Nanobody design against large ribosomal subunit protein uL4 from Bacillota

Target sequence, possibly a single domain of the protein: MSSKVKSSEIIVLDQLQMAAPKTKEFAAILNNLKVDRKALVVTAAYEENVALSARNIPGVKFVVAEGINVLDVMVYDKLIITKDAVQKVEEVFA

Starting nanobody, numbered sequentially like the target: QVQLQESGGGLVQAGGSLTLSCAVSGLIDRVKVLGWFRQAPGKEREFVAAINWNINLVYYTDSVKGRFTISRDNAKNTVFLQMNSLKPEDTAVYYCAAGRRFSILRLEEEEAYDYWGQGTQVTVSS

A model of the two together, with the target as the first chain:
Amino acid sequence: MSSKVKSSEIIVLDQLQMAAPKTKEFAAILNNLKVDRKALVVTAAYEENVALSARNIPGVKFVVAEGINVLDVMVYDKLIITKDAVQKVEEVFA
Amino acid sequence: QVQLQESGGGLVQAGGSLTLSCAVSGLIDRVKVLGWFRQAPGKEREFVAAINWNINLVYYTDSVKGRFTISRDNAKNTVFLQMNSLKPEDTAVYYCAAGRRFSILRLEEEEAYDYWGQGTQVTVSS
Repeated sequence: MSSKVKSSEIIVLDQLQMAAPKTKEFAAILNNLKVDRKALVVTAAYEENVALSARNIPGVKFVVAEGINVLDVMVYDKLIITKDAVQKVEEVFA
Repeated sequence: QVQLQESGGGLVQAGGSLTLSCAVSGLIDRVKVLGWFRQAPGKEREFVAAINWNINLVYYTDSVKGRFTISRDNAKNTVFLQMNSLKPEDTAVYYCAAGRRFSILRLEEEEAYDYWGQGTQVTVSS
């Protein structure tokens, strides 16, 4: 069998804001984005409510764009990036 | 200085599958992104999918998500477009294109791509 190269799919969000840490609401957002596998969620600045919401969802990791690395991207099936984080993410993959 | 050659087009029945290939040659170190575009008769050319050349980071237009897969062959400098569950609406000339910058917000823009192939015809019959 030939080995398959794993890919990570980009999803760009205009914004990702949560008034409070609500795991069920965050999971619903991911479901609407058709995220059914491991996902890396990237924002430009630390978003406590997003981080706390993502922490409780198996297979989801939250990072600030400044802290993103290639290894994380290669492990996760979806890369969910807010528009304000895009420039930082592009610097890693340029 | 970068050459692109598409292959794998053809005639297929609705519901069928087809794999397109794009062979990349020349100054490949300049290539950061490869995209697939398509142009149906009487329509403007539209974006289909893109892949970051160095890491398998991919992006799809909504109409092909779940049906098409873009991938890269590390050994042959070749990018593939696996097209499953084909519909008559997928009938088009498919072009591969390569760019010298990976710009996430511009992946769908033709102007983000510096080099273009000649195209390969895909025809999906009902």

All structures and binding effects described here were predicted by computation, and none was measured.

1. V58->F was predicted to impair binding severely. In the starting nanobody, which served as the working design, V58 of CDR2 lay against target S7 and E9, and its backbone hydrogen-bonded to S8 and I10 like a strand joining a sheet. The mutant could not be placed reliably on the target. Valine suits strand geometry, and the much larger ring may have crowded this pairing.

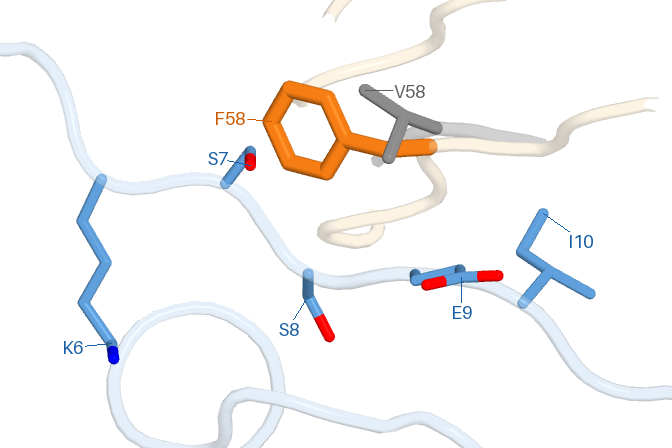
V58->F overlaid on the working design's pose near target S7, S8, E9 and I10, with the old side chain gray, the new one orange and target residues blue. These views use one predicted model apiece and draw its polar contacts as dashes; some don't hold up in repeat predictions, and the text doesn't count them.

2. N56->D together with I104->Y gave a far poorer predicted binder. N56 in CDR2 had touched target V5 and S7 and hydrogen-bonded to the backbones of K6 and S8. I104 in CDR3 had rested on target I10, V86 and E90, with a backbone hydrogen bond to E90. No dependable binding mode emerged. Aspartate lacks asparagine's side-chain hydrogen-bond donor and tyrosine needs more room than isoleucine, so either could have been responsible.

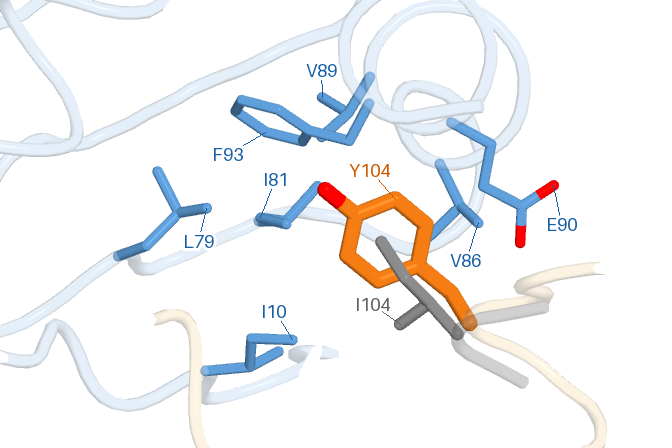
I104->Y superimposed on the working design's pose, with target I10, V86, E90 and their neighbors.

3. Combining N56->F with L105->I brought a large predicted loss, and the mutant's position on the target was uncertain. Phenylalanine put a bulky nonpolar ring where N56 had met the target's V5–S8 stretch. Isoleucine moved the branch point of a CDR3 side chain that had leaned on V86 in a target helix. The two effects could not be separated.

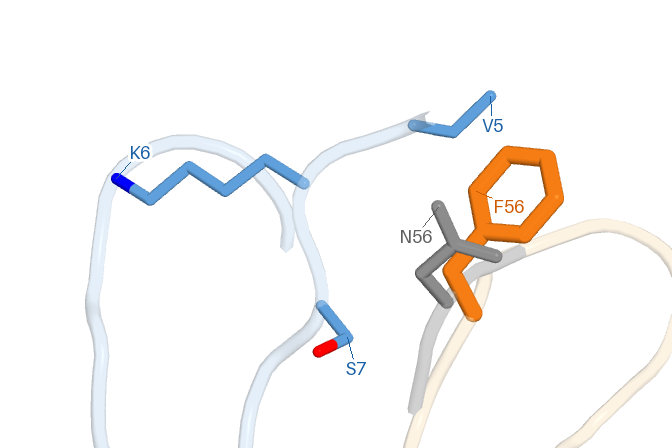
N56->F beside target V5, K6 and S7.

4. With L107->F, predicted affinity was much lower. L107 in CDR3 had only grazed target I10, yet the mutant yielded no trustworthy complex. So slight a contact does not explain the loss, though the ring may have disturbed the shape of the loop.

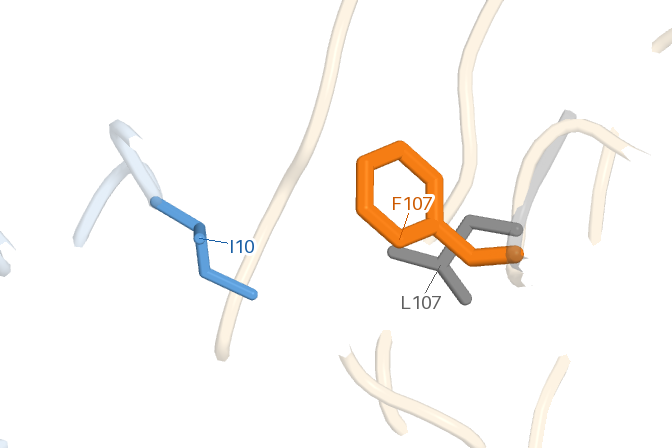
L107->F overlaid on the working design's pose next to target I10.

5. The pair L57->E and L105->V was predicted to weaken binding greatly. L57 in CDR2 had sat among target S8, I10, L79 and F93, and L105 had reached target V86. Neither new residue could be located with confidence. Burying a carboxylate in L57's largely hydrophobic surroundings would be costly, although the shorter side chain at 105 may also have contributed.

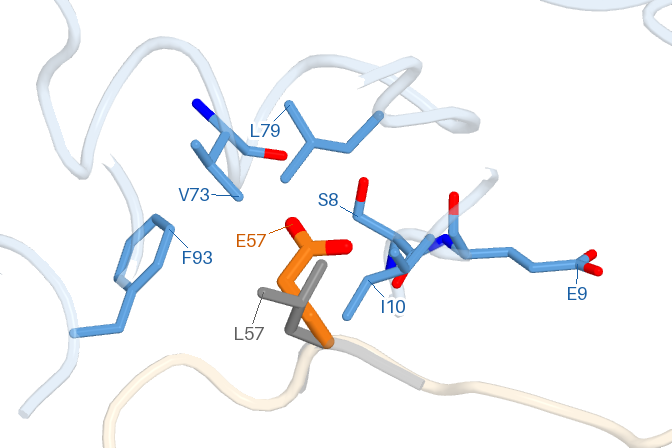
L57->E superimposed on the working design's pose among target S8, I10, V73, L79 and F93.

6. Y59->H left predicted binding essentially unchanged. Y59 in CDR2 had rested on target I10, which the smaller histidine only brushed, while binder L105 picked up a contact with target K83. The tyrosine's full contact therefore seemed dispensable, at least with another ring in its place. The replacement was not carried forward.

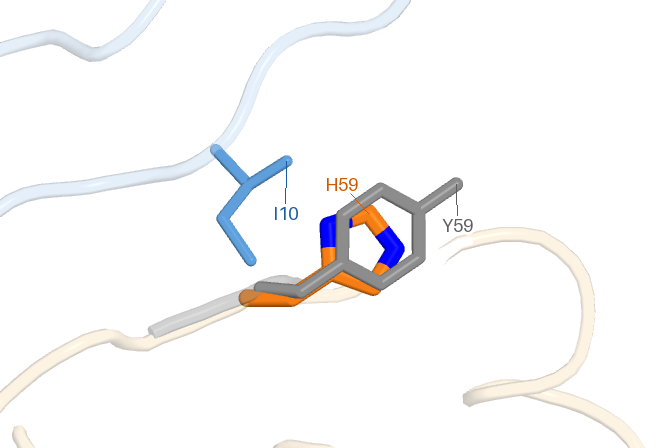
Y59->H next to target I10.

7. A large predicted loss followed N52->R with V58->P. N52 in CDR2 had hydrogen-bonded to the backbone of target F93, and V58 had paired with target S8 and I10. The mutant had no well-defined docking position. Proline has no backbone NH to donate, which probably broke the strand pairing, and the long arginine may also have fitted badly in asparagine's place.

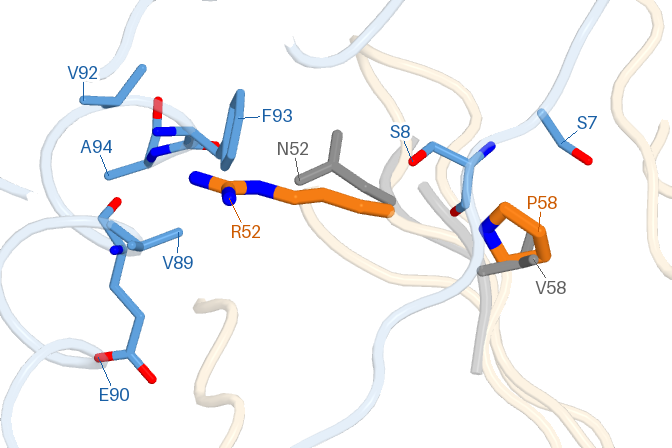
V58->P and N52->R overlaid on the working design's pose, with target S7, S8, F93 and nearby residues.

8. The mutant carrying L57->A and V58->F was a much poorer predicted binder, with no reliable placement. Alanine removed most of the side chain that had reached target I10, L79 and F93. However, V58->F had produced a large loss alone in mutant 1, so the cost of shrinking L57 remained unknown.

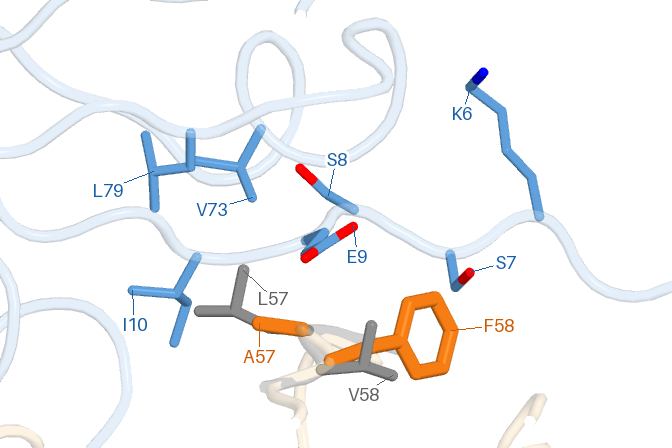
L57->A and V58->F superimposed on the working design's pose beside target K6 through I10, V73 and L79.

9. Y59->R plus L105->V was predicted to impair binding heavily. The original residues had contacted target I10 and V86, respectively, and their replacements gave no credible complex. Arginine brought a flexible, charged group to a hydrophobic contact, and valine shortened the reach toward the helix. L105->V had also been part of mutant 5, which cast suspicion on it without isolating it.

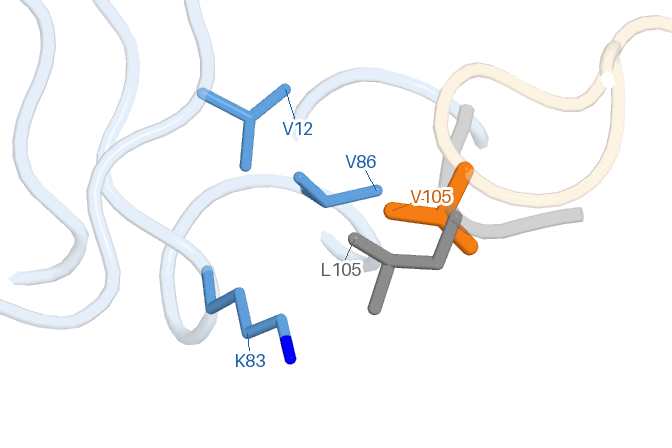
L105->V near target V12, K83 and V86.

10. Predicted affinity was far lower after F102->Y. The ring of F102 in CDR3 had lain against target I10, and adding a single hydroxyl left the binding mode unresolved. A plausible reading is that the ring's tip had no room for a polar group, or no partner to offer it.

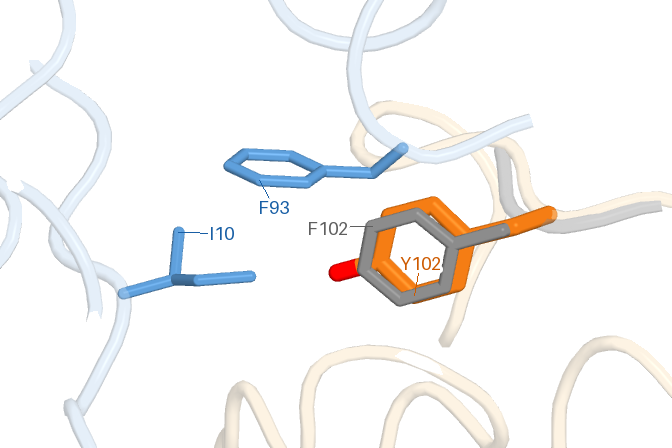
F102->Y overlaid on the working design's pose with target I10 and F93.

11. N52->L was predicted to weaken binding. Leucine could not reproduce the hydrogen bond to the backbone of target F93 and made no consistent contact. Elsewhere, binder N56 lost its bond to target K6, binder L57 left F93, and binder F102 moved from target I10 to E90 and F93. A new hydrogen bond from binder N74 to the backbone of target S3 did not compensate. The rearrangement suggested that N52 helped hold the surrounding interface in register.

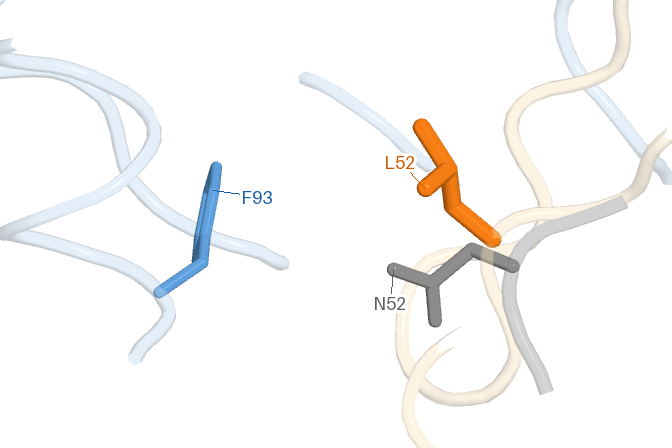
N52->L beside target F93.

12. I55->L with V58->P made for a far poorer predicted binder whose placement was unreliable. I55 in CDR2 had covered target V70, M74 and F93, and leucine kept its size and hydrophobicity. As in mutant 7, proline's inability to continue the backbone pairing was the likelier cause, so little was learned about leucine at 55.

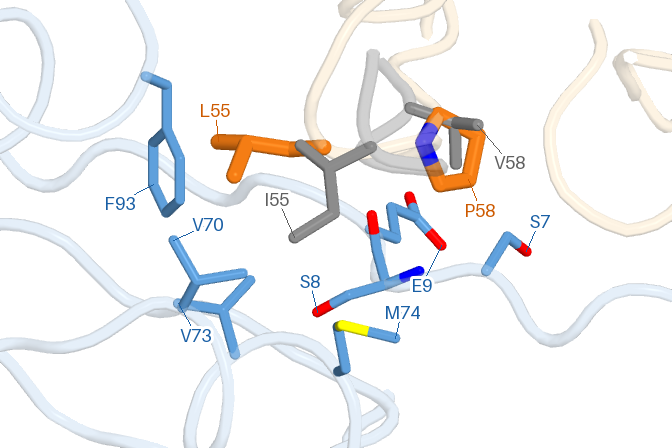
I55->L and V58->P superimposed on the working design's pose, with target S7, S8, E9, V70, M74 and F93.

13. I55->V made no appreciable difference to predicted affinity. The shorter side chain kept target F93 but gave up V70 and M74, while binder L57 gained a contact with target V73. Position 55 appeared to tolerate a smaller hydrophobic residue, perhaps helped by its neighbor's adjustment. The working design kept isoleucine.

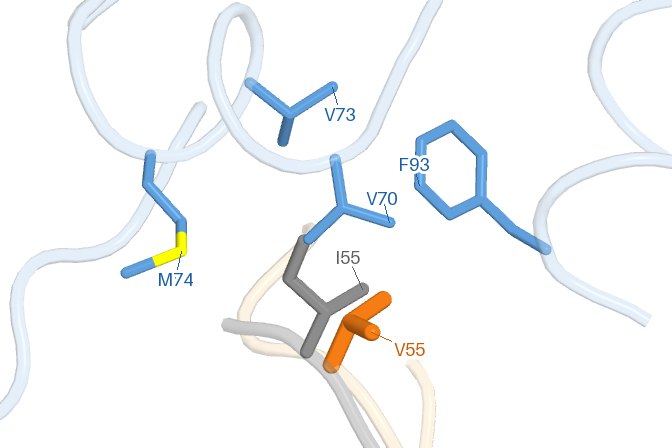
I55->V facing target V70, V73, M74 and F93.

14. L105->G was predicted to weaken binding drastically. It removed the side chain that had met target V86, and no convincing complex remained. Because this replacement came alone, it showed that position 105 mattered despite its modest footprint. Lost hydrophobic contact, a floppier CDR3, or both could account for the result.

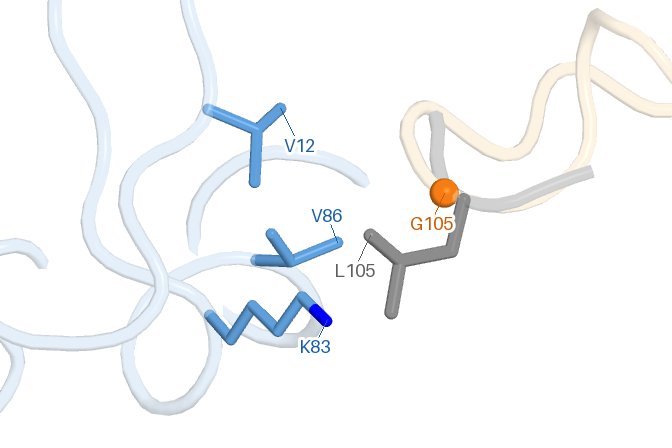
L105->G overlaid on the working design's pose near target V12, K83 and V86.

15. N56->Y produced a large predicted loss. Asparagine's contacts along target V5 through S8 gave way to an uncertain binding mode. Together with mutant 3, this suggested that an aromatic ring was too bulky so close to the target's backbone, even one bearing a hydroxyl.

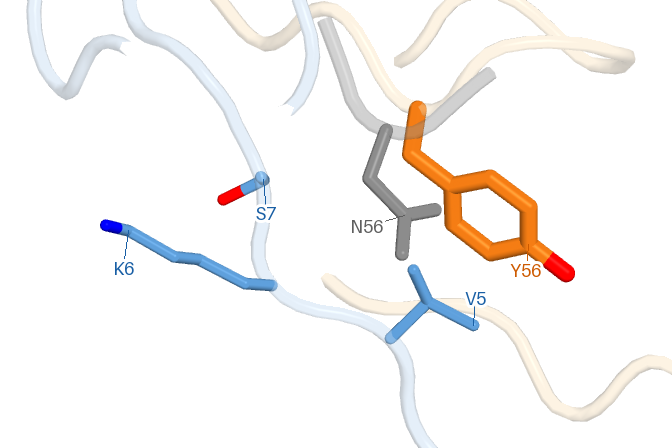
N56->Y beside target V5, K6 and S7.

16. With L105->S and L107->I, predicted affinity was lower, though the drop was smaller than for glycine at 105. L105 had contacted target V86 and L107 had skimmed target I10, but the mutant could not be docked with confidence. A small polar serine would be a poor partner for valine, although the effect of L107->I was not isolated.

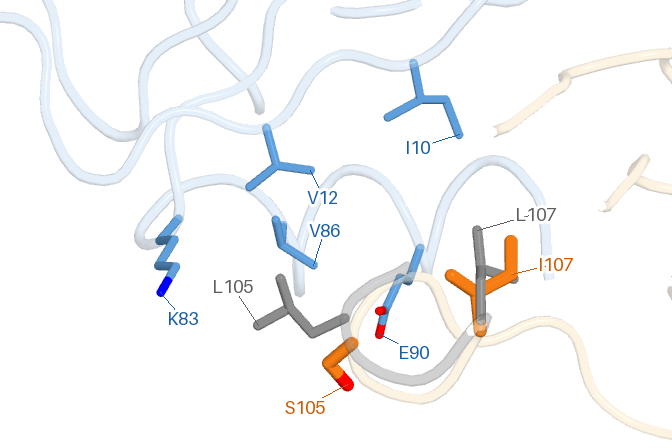
L105->S and L107->I with target I10, V12, K83, V86 and E90.

17. N56->G together with S103->R was predicted to improve binding. Glycine kept the backbone hydrogen bond to target S8 but gave up the contacts with V5 and S7 and the bond to K6. Binder L57 traded target S8 for the hydrophobic V73. In CDR3, R103 only grazed target E90, as serine had. Glycine may have eased a tight turn in CDR2, which would fit the losses with aspartate and the aromatic residues. Arginine may have added some attraction to E90, though no salt bridge was seen. Neither could be credited alone, and both entered the working design.

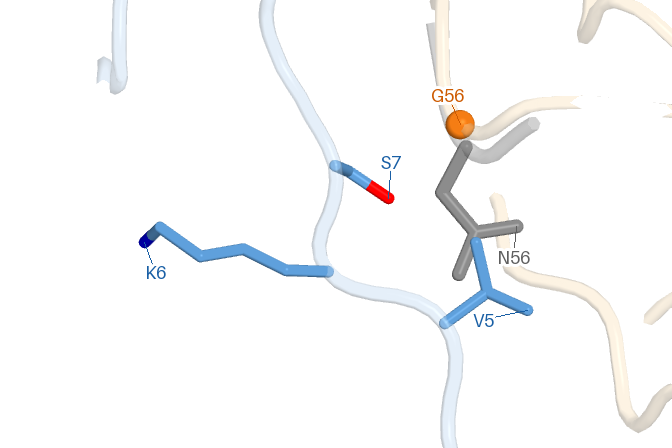
N56->G beside target V5, K6 and S7.

18. I55->F, added to that working design, was predicted to strengthen binding. In this background I55 had touched only target F93. Phenylalanine retained F93 and also reached V70, while binder L57 lost its contact with target V73. The broad ring probably covered this hydrophobic patch more fully than isoleucine or valine could. The replacement was kept.

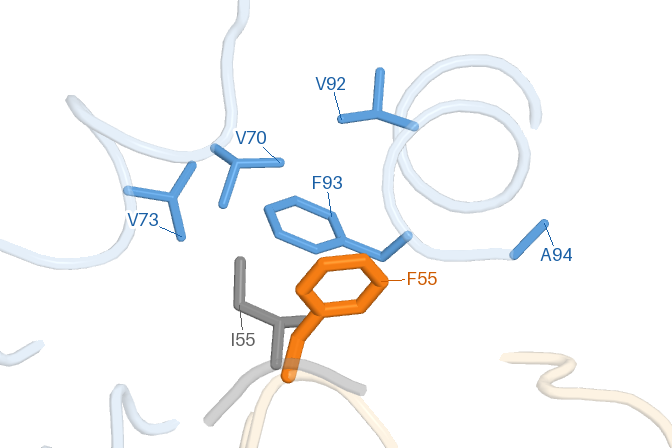
I55->F facing target V70, V73, V92, F93 and A94.

Mutant 18 was the best design overall, carrying I55->F, N56->G and S103->R. It was a far better predicted binder than the starting nanobody, and its interface was modelled with confidence.

Final sequence: QVQLQESGGGLVQAGGSLTLSCAVSGLIDRVKVLGWFRQAPGKEREFVAAINWNFGLVYYTDSVKGRFTISRDNAKNTVFLQMNSLKPEDTAVYYCAAGRRFRILRLEEEEAYDYWGQGTQVTVSS

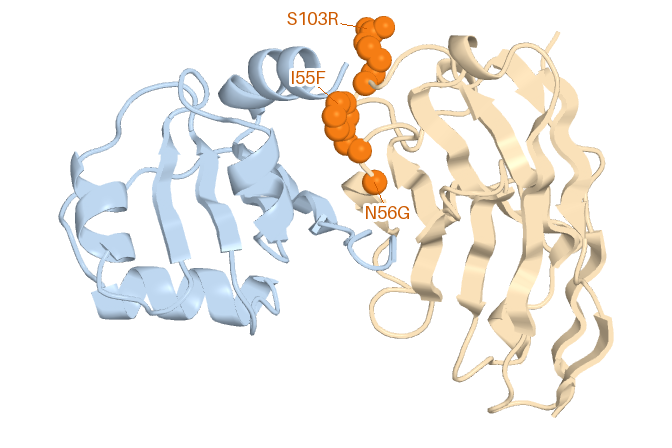
The final complex, with the target in pale blue, the binder in pale orange and the side chains that differ from the start as orange spheres.

The predictions favored a binder that paired with the target's S8–I10 strand and covered the hydrophobic surface beside it. In CDR2, V58 supplied the backbone pairing, and both phenylalanine and proline there accompanied large predicted losses. Position 52 favored asparagine, which bonded to the backbone of target F93. Position 55 did best with phenylalanine against target V70 and F93, and L57 provided a nonpolar side chain for target I10, L79 and F93. Between them, the best design had G56, whose backbone bonded to target S7 in the final model, whereas aromatic residues at 56 fared badly. Binder Y59 lay on target I10 and tolerated histidine, while framework Y60 rested on target E9.

In CDR3, the predictions favored keeping the hydrophobic residues: F102, without a hydroxyl, on target I10 and F93; I104 on target I10, V86, V89 and E90, with its backbone bond to E90; and L105 on target V86. Arginine at 103 was supported only in combination with G56. Removing the side chain at 105 or placing phenylalanine at 107 was strongly disfavored. Charged residues at 57 and 59 and tyrosine at 104 also looked best avoided, although they were seen only alongside other replacements.